# A nanobody against the ribonuclease P protein, swap by swap

A tyrosine sat on a helix of the target, beside a patch of hydrophobic strand residues edged with arginines and lysines. That surface, on the protein component of ribonuclease P from Clostridia, was the site for a designed nanobody.

The target sequence: MKRCYSLKRNKEFRRVYRNGKTVGSHTLVLIYLSGRQPEKRIGFAVGKKIGSAVVRNRVKRRLREAVTPLLPEIAPGCRLIFIARLPILDASFQEIESTVRRLVQKAGLLG

The starting nanobody: DVQLVESGGGLVQPGGSLRLSCAASESFLRHLLMAWYRQGPGEQRELVAVIIDDVFEDYADSVKGRFTISRDNAKNMVYLLMSNLRPEDTAVYYCNRRHDGPWGQGTQVTVSS

Structure prediction before any mutation:
């Protein structure tokens, strides 16, 4: 995923937590916020309860890979945070991909 | 319609502890994000802590290491355990799913010698 699409600062994450809307699934939670700026920004949050640092980094990488092909279809000017839930540890990559698409669709952000 | 009622506030000395509670009239299970906010005298309401599902927590820098958010879905409760309280923690504390309300009455916390 290109760096220009990444949420990078704690302030950006907190603004999305504070003001965003939430949709959930068995393996993921999506928080999303629409804005006036044209850039879309994507962040990933994997809490300590998910596992060791190695496990958390692997989950983040899998999420990043699942979201990357969807980026052209995601509405402009939005901020998204994907938050891993414990069952993601048992999910196939294909399941993660389909879940990411379904959550973005539920948020009304596809197309 | 979910109604949220905050409780557990009071007057406490610096260094003391309090546990705030947030009770819902209906199941929290559909509300994956819950948060605590506070508003001090003459200040804007600020986010204090957030819990998403039961696996992700985040805190304002000013309370990190001193406050702990948790939830009990069986009892439809969200808690804020506040430790090592300071005078600047004096505020009305609110729980909510979203920043923009609607807000309950909150619970007053006063930290004073």
């Amino acid at each position: 995923m290109k760096r220009c699409y990444s949420l990078k600062r704690n302030k950006e994450f907190r603004r999305v937590y504070r003001n965003g809307k939430t949709v959930g699934s068995h393996t993921l939670v999506l928080i999303y916020l629409s804005g006036r700026q044209p850039e879309k920004r994507i962040g990933f949050a994997v809490g300590k309860k998910i596992g060791s640092a190695v496990v958390r980094n692997r989950v983040k990488r899998r999420l990043r890979e699942a979201v990357t092909p969807l980026l052209p279809e995601i509405a402009p000017g939005c901020r998204l945070i994907f938050i891993a839930r414990l069952p993601i540890l048992d999910a196939s990559f294909q399941e993660i991909e389909s879940t990411v698409r379904r959550l973005v669709q539920k948020a009304g952000l596809l197309g | 319609d979910v109604q949220l009622v905050e409780s557990g506030g009071g007057l406490v000395q610096p260094g003391g502890s309090l546990r705030l509670s947030c009770a819902a009239s209906e199941s929290f299970l559909r509300h994956l994000l819950m948060a605590w906010y506070r508003q001090g005298p003459g200040e804007q309401r600020e986010l204090v802590a957030v819990i998403i599902d039961d696996v992700f927590e985040d805190y304002a820098d000013s309370v990190k290491g001193r406050f702990t958010i948790s939830r009990d879905n069986a009892k439809n409760m969200v808690y804020l355990l506040m430790s090592n309280l300071r005078p600047e923690d004096t505020a009305v504390y609110y729980c909510n799913r979203r920043h923009d309300g609607p807000w309950g009455q909150g619970t007053q916390v006063t930290v004073s010698s």

Nothing was measured in a lab: every structure and every outcome was computed. Residues are numbered sequentially along each chain, without an antibody numbering scheme.

At the start, the nanobody's second binding loop, CDR2, made most of the contacts. Its Val50, Ile52, Phe56 and Asp58 surrounded that tyrosine, the target's Tyr17. A script built each candidate by making swaps in the best design so far, here called the template.

## CDR2 and the hydrophobic patch

With Val55Thr, the binder was expected to bind more tightly. The valine had rested against the target's Lys49 and Leu86. Threonine lay against target Lys49 and Ile50 and formed a hydrogen bond to the backbone of Ala84. It has nearly the shape of valine, with a hydroxyl in place of a methyl, so the gain probably came from reaching a polar partner without adding bulk. This candidate became the template.

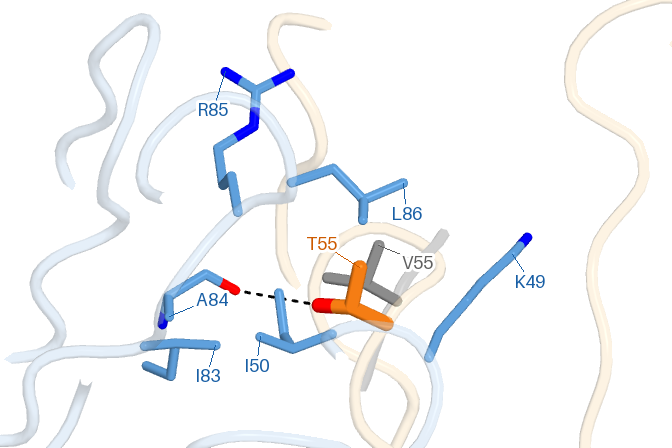
Val55Thr near target Lys49, Ile50, Ala84 and Leu86, with the old side chain in gray, the new one in orange and target residues in blue. Only one of the repeated predictions is pictured each time, with dashes for its possible hydrogen bonds; a bond that most other predictions lack is treated as absent in the text.

The predicted effect of Ile52Val was to strengthen binding. Isoleucine had touched the target's Tyr17, Val29, Ile31 and Ile83, and the shorter valine kept only Val29 and Ile83. Meanwhile, binder Leu33 reached target Ile31 and binder Leu47 reached target Arg18. Removing one carbon may have let these neighbors settle closer. The swap joined Thr55 in the template.

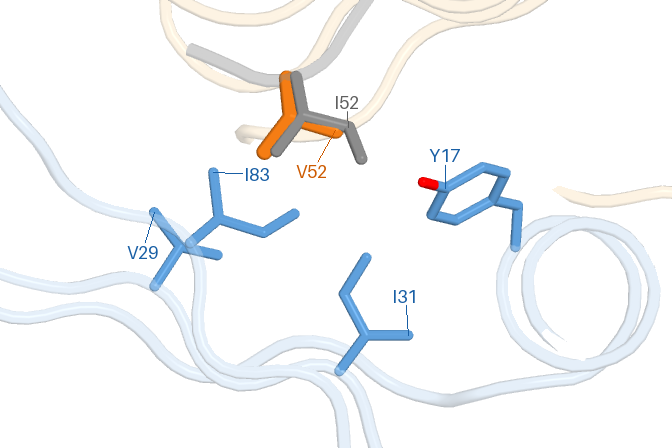
Ile52Val among target Tyr17, Val29, Ile31 and Ile83.

Phe56Tyr against the template was a tie in predicted binding. Either ring sat against the target's Tyr17, Ala45 and Ile83. The new hydroxyl bonded to Tyr17, while a contact with target Gly47 disappeared. A hydroxyl must give up water to form such a bond, which may have canceled the benefit. Phe56 stayed.

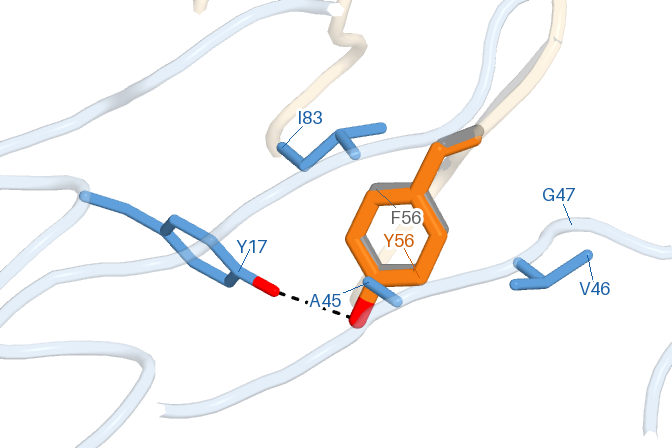
Phe56Tyr beside target Tyr17, Ala45, Gly47 and Ile83.

## Backbone contacts in CDR3 and CDR2

With His99Ala, the nanobody was predicted to bind about as tightly as before. This CDR3 histidine had touched the target's Asn19 and made side-chain hydrogen bonds to it and to the backbone of target Arg18. Alanine kept only a backbone-to-backbone bond with Arg18, suggesting that the histidine ring had added little overall. The swap was not adopted here.

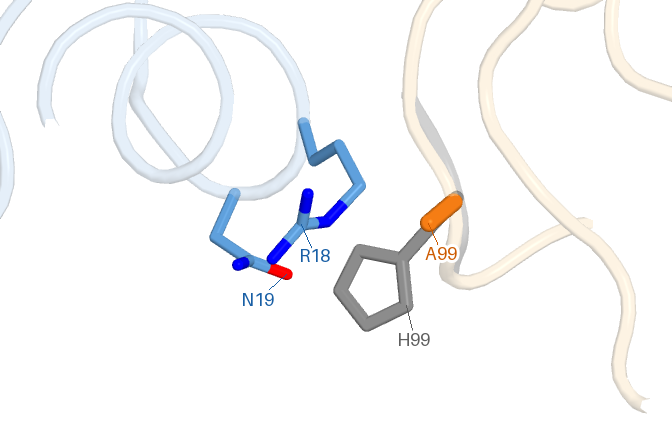
His99Ala next to target Arg18 and Asn19.

What Asp54Val did to predicted binding was leave it about as it was. Binder residue 54 bonded to the target's Lys49 through its backbone, which valine could do as well as aspartate. That may explain why the negative charge was dispensable so near a lysine. Binder Phe56 lost touch with target Gly47, and the template kept Asp54.

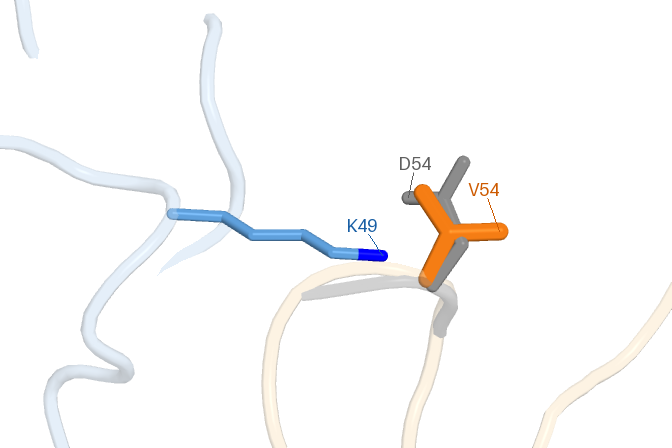
Asp54Val next to target Lys49.

## The binding loops and the basic rim

Setting Leu33Asn, Val50Ile, Tyr59Leu and Arg98Gln against the template gave the template a large advantage in predicted binding. In CDR1, Leu33 had covered the target's Tyr17 and Ile31, whereas asparagine bonded to target Thr22. The other three new residues all engaged target Arg18. However, the binder shifted, and its Phe56 came away from target Ala45, Gly47 and Ile83. New polar contacts apparently could not replace that packing, though no one swap could be blamed.

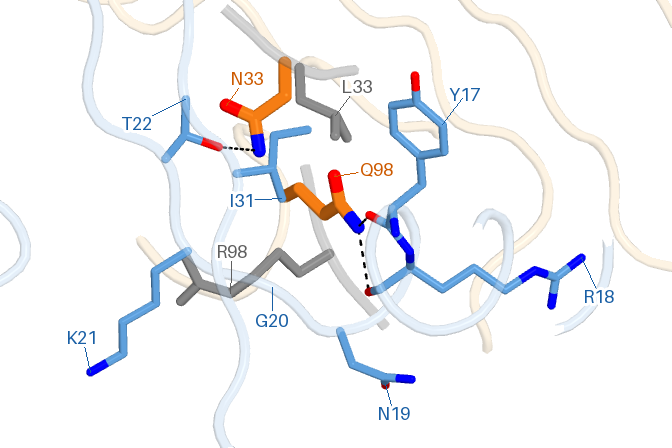
Arg98Gln and Leu33Asn around target Tyr17, Arg18, Thr22 and Ile31.

With Val50Leu, Asp54Glu, Thr55Tyr and Arg98Tyr, the binder was expected to bind far less tightly. Leu50 still met the target's Tyr17, but Glu54 only grazed target Lys49 and Tyr98 found no lasting partner. Tyr55 leaned on target Lys49 and Leu86 in place of the hydrogen bond to Ala84. The nanobody moved, losing packing against target Ile31, Gly47 and Arg85. Three enlarged side chains may have been more than CDR2 could accommodate.

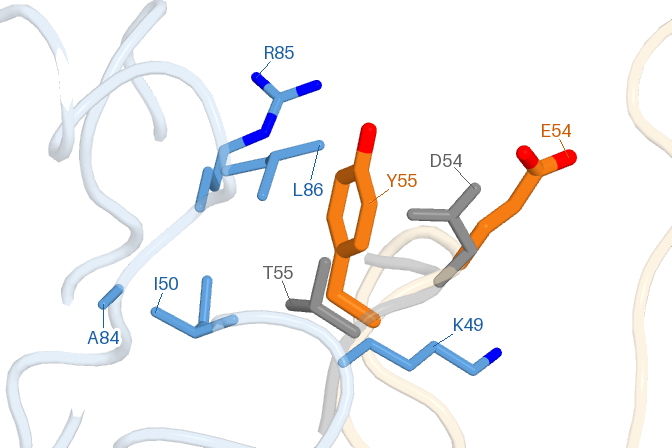
Thr55Tyr and Asp54Glu near target Lys49, Ala84 and Leu86.

Together, Leu33Gly, Asp53Arg, Asp54Asn and Asp58Asn greatly weakened predicted binding. This candidate could not be placed reliably on the target, so only the old contacts offered clues. Binder Asp53 had formed a salt bridge with target Arg85, while binder Leu33 and Asp58 had flanked target Tyr17. Removing three acids and adding an arginine plausibly suited this basic surface poorly, and glycine offered nothing to replace the leucine's packing.

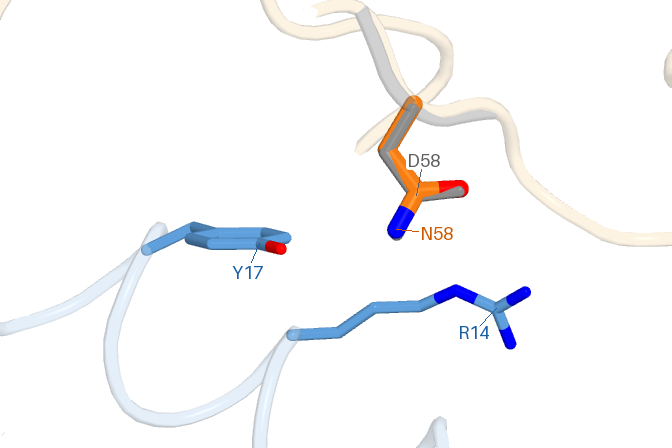
Asp58Asn near target Arg14 and Tyr17, with the candidate laid onto the template's pose.

Between the template and a candidate with Asp53Trp, Asp54Ser, Arg98Gln and His99Arg, predicted binding strongly favored the template. Trp53 lay against the target's Val29 and Arg85 but could not keep the salt bridge, and Arg99 brought a positive charge close to target Arg18. Ser54 retained the backbone bond to target Lys49 and Gln98 bonded to target Gly20, while binder Thr55 lost its bond to Ala84. Poorer charge pairing was a likely contributor, despite a new salt bridge from binder Glu57 to target Lys49.

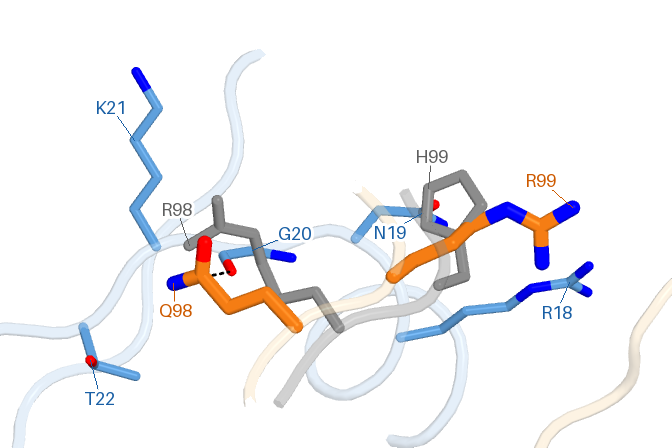
His99Arg and Arg98Gln beside target Arg18, Asn19 and Gly20.

With His31Tyr, Asp54Val, His99Gly and Asp100Arg, the nanobody was predicted to bind less tightly. Its residue 31 had no stable contact in either form, and Val54 kept the backbone bond. Arg100 reached the backbone of target Asn19, but Gly99 lost the histidine's hydrogen bonds and only brushed target Arg18. Since Asp54Val alone had been neutral, a looser CDR3 or the added positive charge was a reasonable suspect.

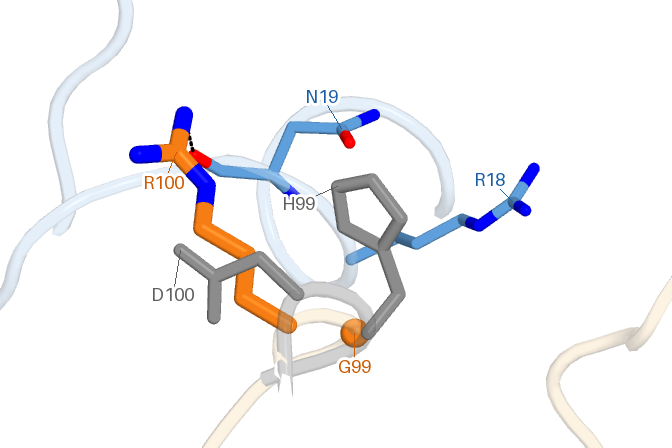
His99Gly and Asp100Arg beside target Arg18 and Asn19.

## CDR1 and CDR2 around the patch

What Tyr59Val did to predicted binding was weaken it sharply. The tyrosine's link to the target had been a backbone hydrogen bond to Arg14, yet valine barely reached that residue. The binder shifted, pulling its Val50 off target Tyr17 and its Phe56 off target Gly47 and Ile83. The ring may have supported the shape of CDR2, an idea consistent with the shift in the earlier candidate carrying Tyr59Leu.

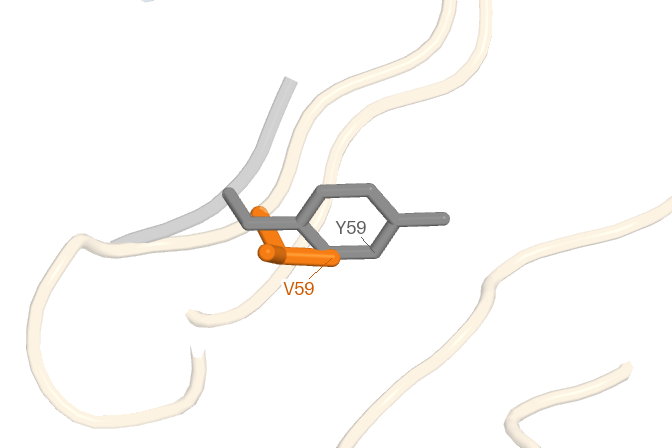
Tyr59Val, with the old binder laid onto the new pose and no target residue close enough to be drawn.

Leu32Thr against the template gave the template the advantage in computed binding. This CDR1 leucine had rested on the target's Val29, whereas the shorter, more polar threonine held no consistent contact. Binder His31 moved in against Val29, but binder Arg30 came near the like charge of target Arg85, and the Thr55 hydrogen bond was lost. The leucine's hydrophobic reach seemed to help seat the loop.

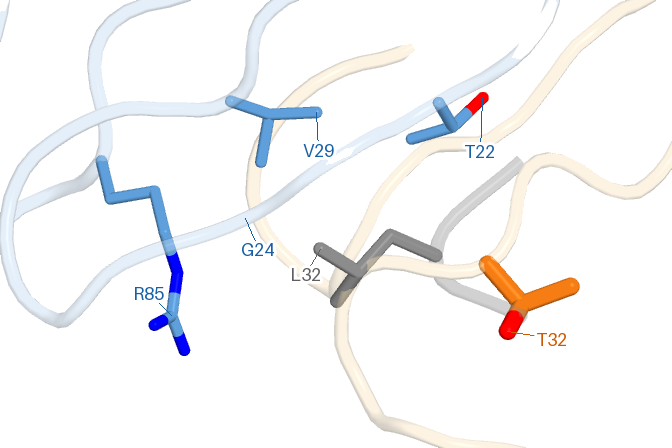
Leu32Thr near target Thr22, Gly24, Val29 and Arg85.

With Asp54Trp, Thr55Glu, Phe56Val and Arg98Thr, the binder was expected to bind much less tightly. No trustworthy arrangement of the complex emerged. The swaps removed both the hydroxyl that had bonded to target Ala84 and the ring that had spanned target Tyr17, Ala45 and Ile83. Either loss could have mattered, but their effects could not be separated from those of the other swaps.

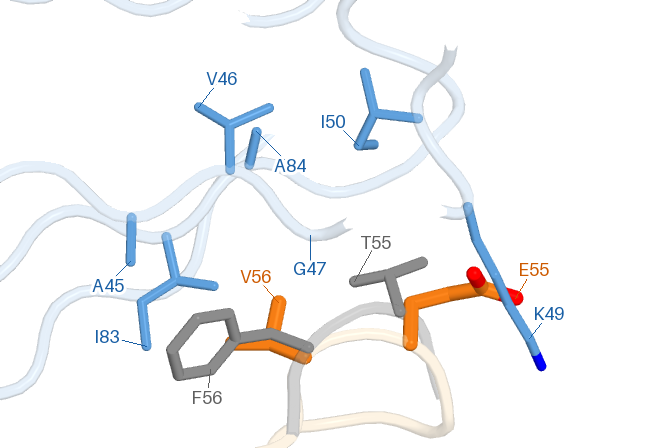
Thr55Glu and Phe56Val near target Ala45, Lys49, Ile83 and Ala84, with the candidate laid onto the template's pose.

The computed effect of Leu33Phe was to weaken binding. Phenylalanine touched the same target residues as leucine, Tyr17 and Ile31. Farther away, however, backbone hydrogen bonds vanished between binder Tyr59 and target Arg14, and between binder His99 and target Arg18. The larger ring may have propped the surfaces apart even though its chemistry matched the patch.

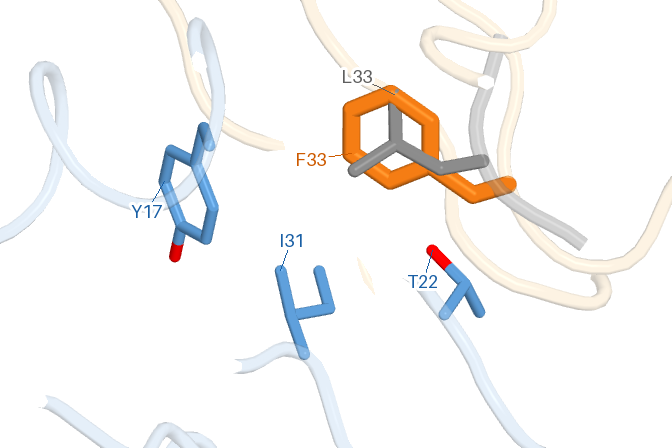
Leu33Phe among target Tyr17, Thr22 and Ile31.

Matched against the template, the combination of Leu29Arg, Leu33Arg, Asp54Leu and His99Phe fell far behind in predicted binding. Arg33 bonded to the backbone of target Tyr17 but gave up the leucine's hydrophobic contacts. Phe99 leaned on target Arg18 without the histidine's hydrogen bonds. Binder residue 29 still had no regular partner, and Leu54 kept its backbone bond. A charge at the hydrophobic patch was a plausible cause, though it was not tested alone.

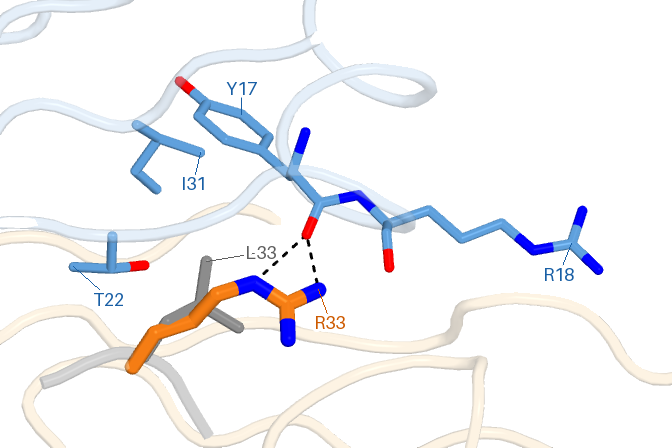
Leu33Arg among target Tyr17, Arg18, Thr22 and Ile31.

With Val52Pro, the nanobody was predicted to bind far less tightly. Valine had fitted against the target's Val29 and Ile83, while the proline candidate had no dependable placement. Proline is similar in size, but it restricts the backbone and lacks an amide hydrogen, so it may have distorted CDR2. The template still carried just Val55Thr and Ile52Val.

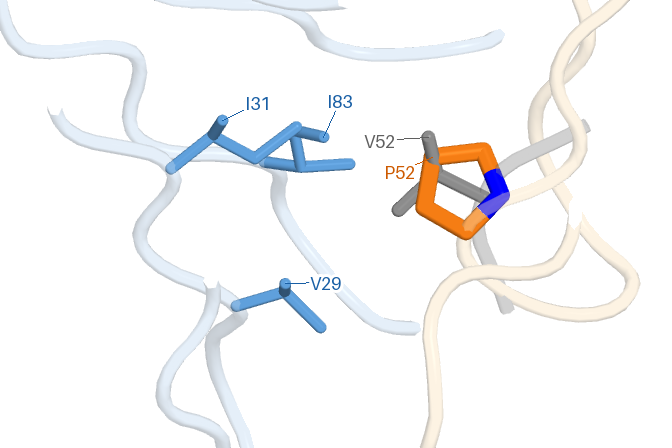
Val52Pro beside target Val29, Ile31 and Ile83.

## Along the target helix

What Phe28Leu, His31Tyr, Arg98Asn and His99Ala together did to predicted binding was strengthen it. Binder residues 28 and 31 made no sustained contact before or after. Asn98, like the arginine, only skimmed the target's Arg18 and Gly20, and Ala99 rested against Arg18 while keeping the backbone bond. These contacts did not clearly explain the gain. Removing a positive charge near a basic surface may have helped, but Arg98Asn was never isolated. All four swaps entered the template.

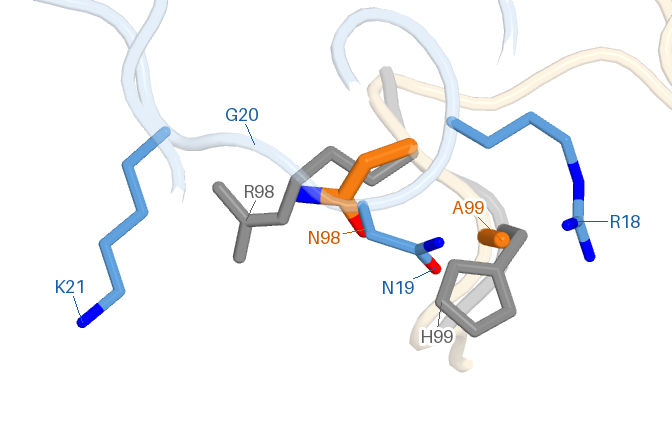
His99Ala and Arg98Asn beside target Arg18, Asn19, Gly20 and Lys21.

Phe56Tyr against this updated template was again a tie in predicted binding. The ring kept its contacts with target Tyr17, Ala45 and Ile83, and the hydroxyl bonded to Tyr17. Binder Asp58 also gained a salt bridge to target Arg14. As before, extra polar contacts brought no clear benefit, and Phe56 stayed.

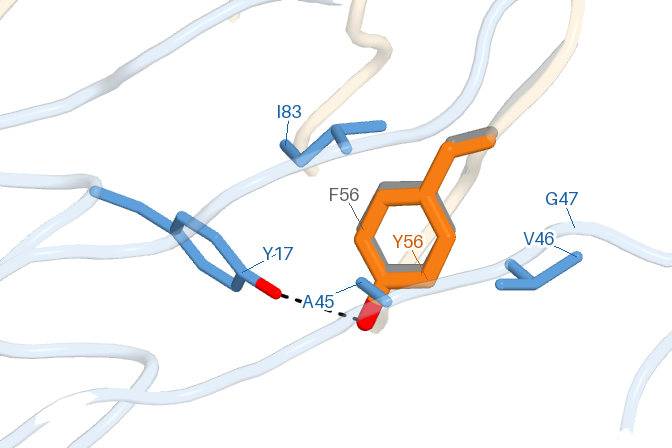
Phe56Tyr beside target Tyr17, Ala45 and Ile83.

## The whole interface

The best design carried Phe28Leu, His31Tyr, Ile52Val, Val55Thr, Arg98Asn and His99Ala. It was predicted to bind far better than the starting nanobody, and its interface was modeled with confidence.

Its sequence: DVQLVESGGGLVQPGGSLRLSCAASESLLRYLLMAWYRQGPGEQRELVAVIVDDTFEDYADSVKGRFTISRDNAKNMVYLLMSNLRPEDTAVYYCNRNADGPWGQGTQVTVSS

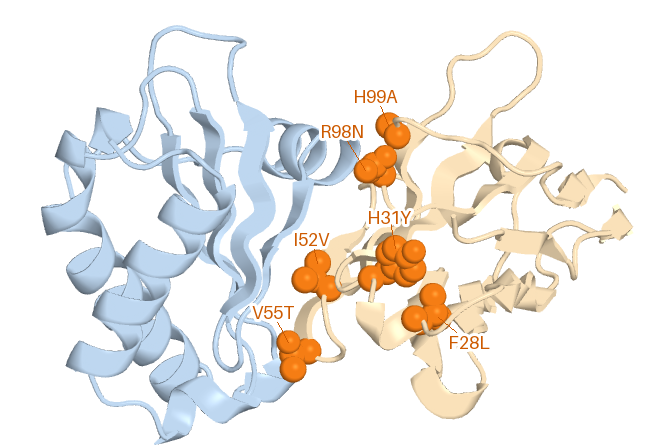
The whole final complex, with the target in pale blue, the binder in pale orange and side chains that differ from the start as orange spheres.

At the center, the predictions favored hydrophobic side chains of closely matched size. Binder Leu32, Leu33, Val50, Val52 and an aromatic ring at 56 covered the target's Tyr17, Val29, Ile31, Ala45 and Ile83. Valine outperformed isoleucine at 52, leucine outperformed phenylalanine at 33, and either phenylalanine or tyrosine served at 56.

Around that center, the favored binder had a small hydroxyl side chain at 55 for the backbone of target Ala84, and kept Asp53 and Asp61 opposite target Arg85 and Arg14. Binder positions 54 and 99 appeared to work mainly through their backbones, accepting valine and alanine respectively.

Single swaps argued against proline at 52, threonine at 32 and valine in place of Tyr59. Less directly, the combined swaps suggested avoiding extra bulk at 55, polar residues at 33 and added positive charge facing the target's basic rim.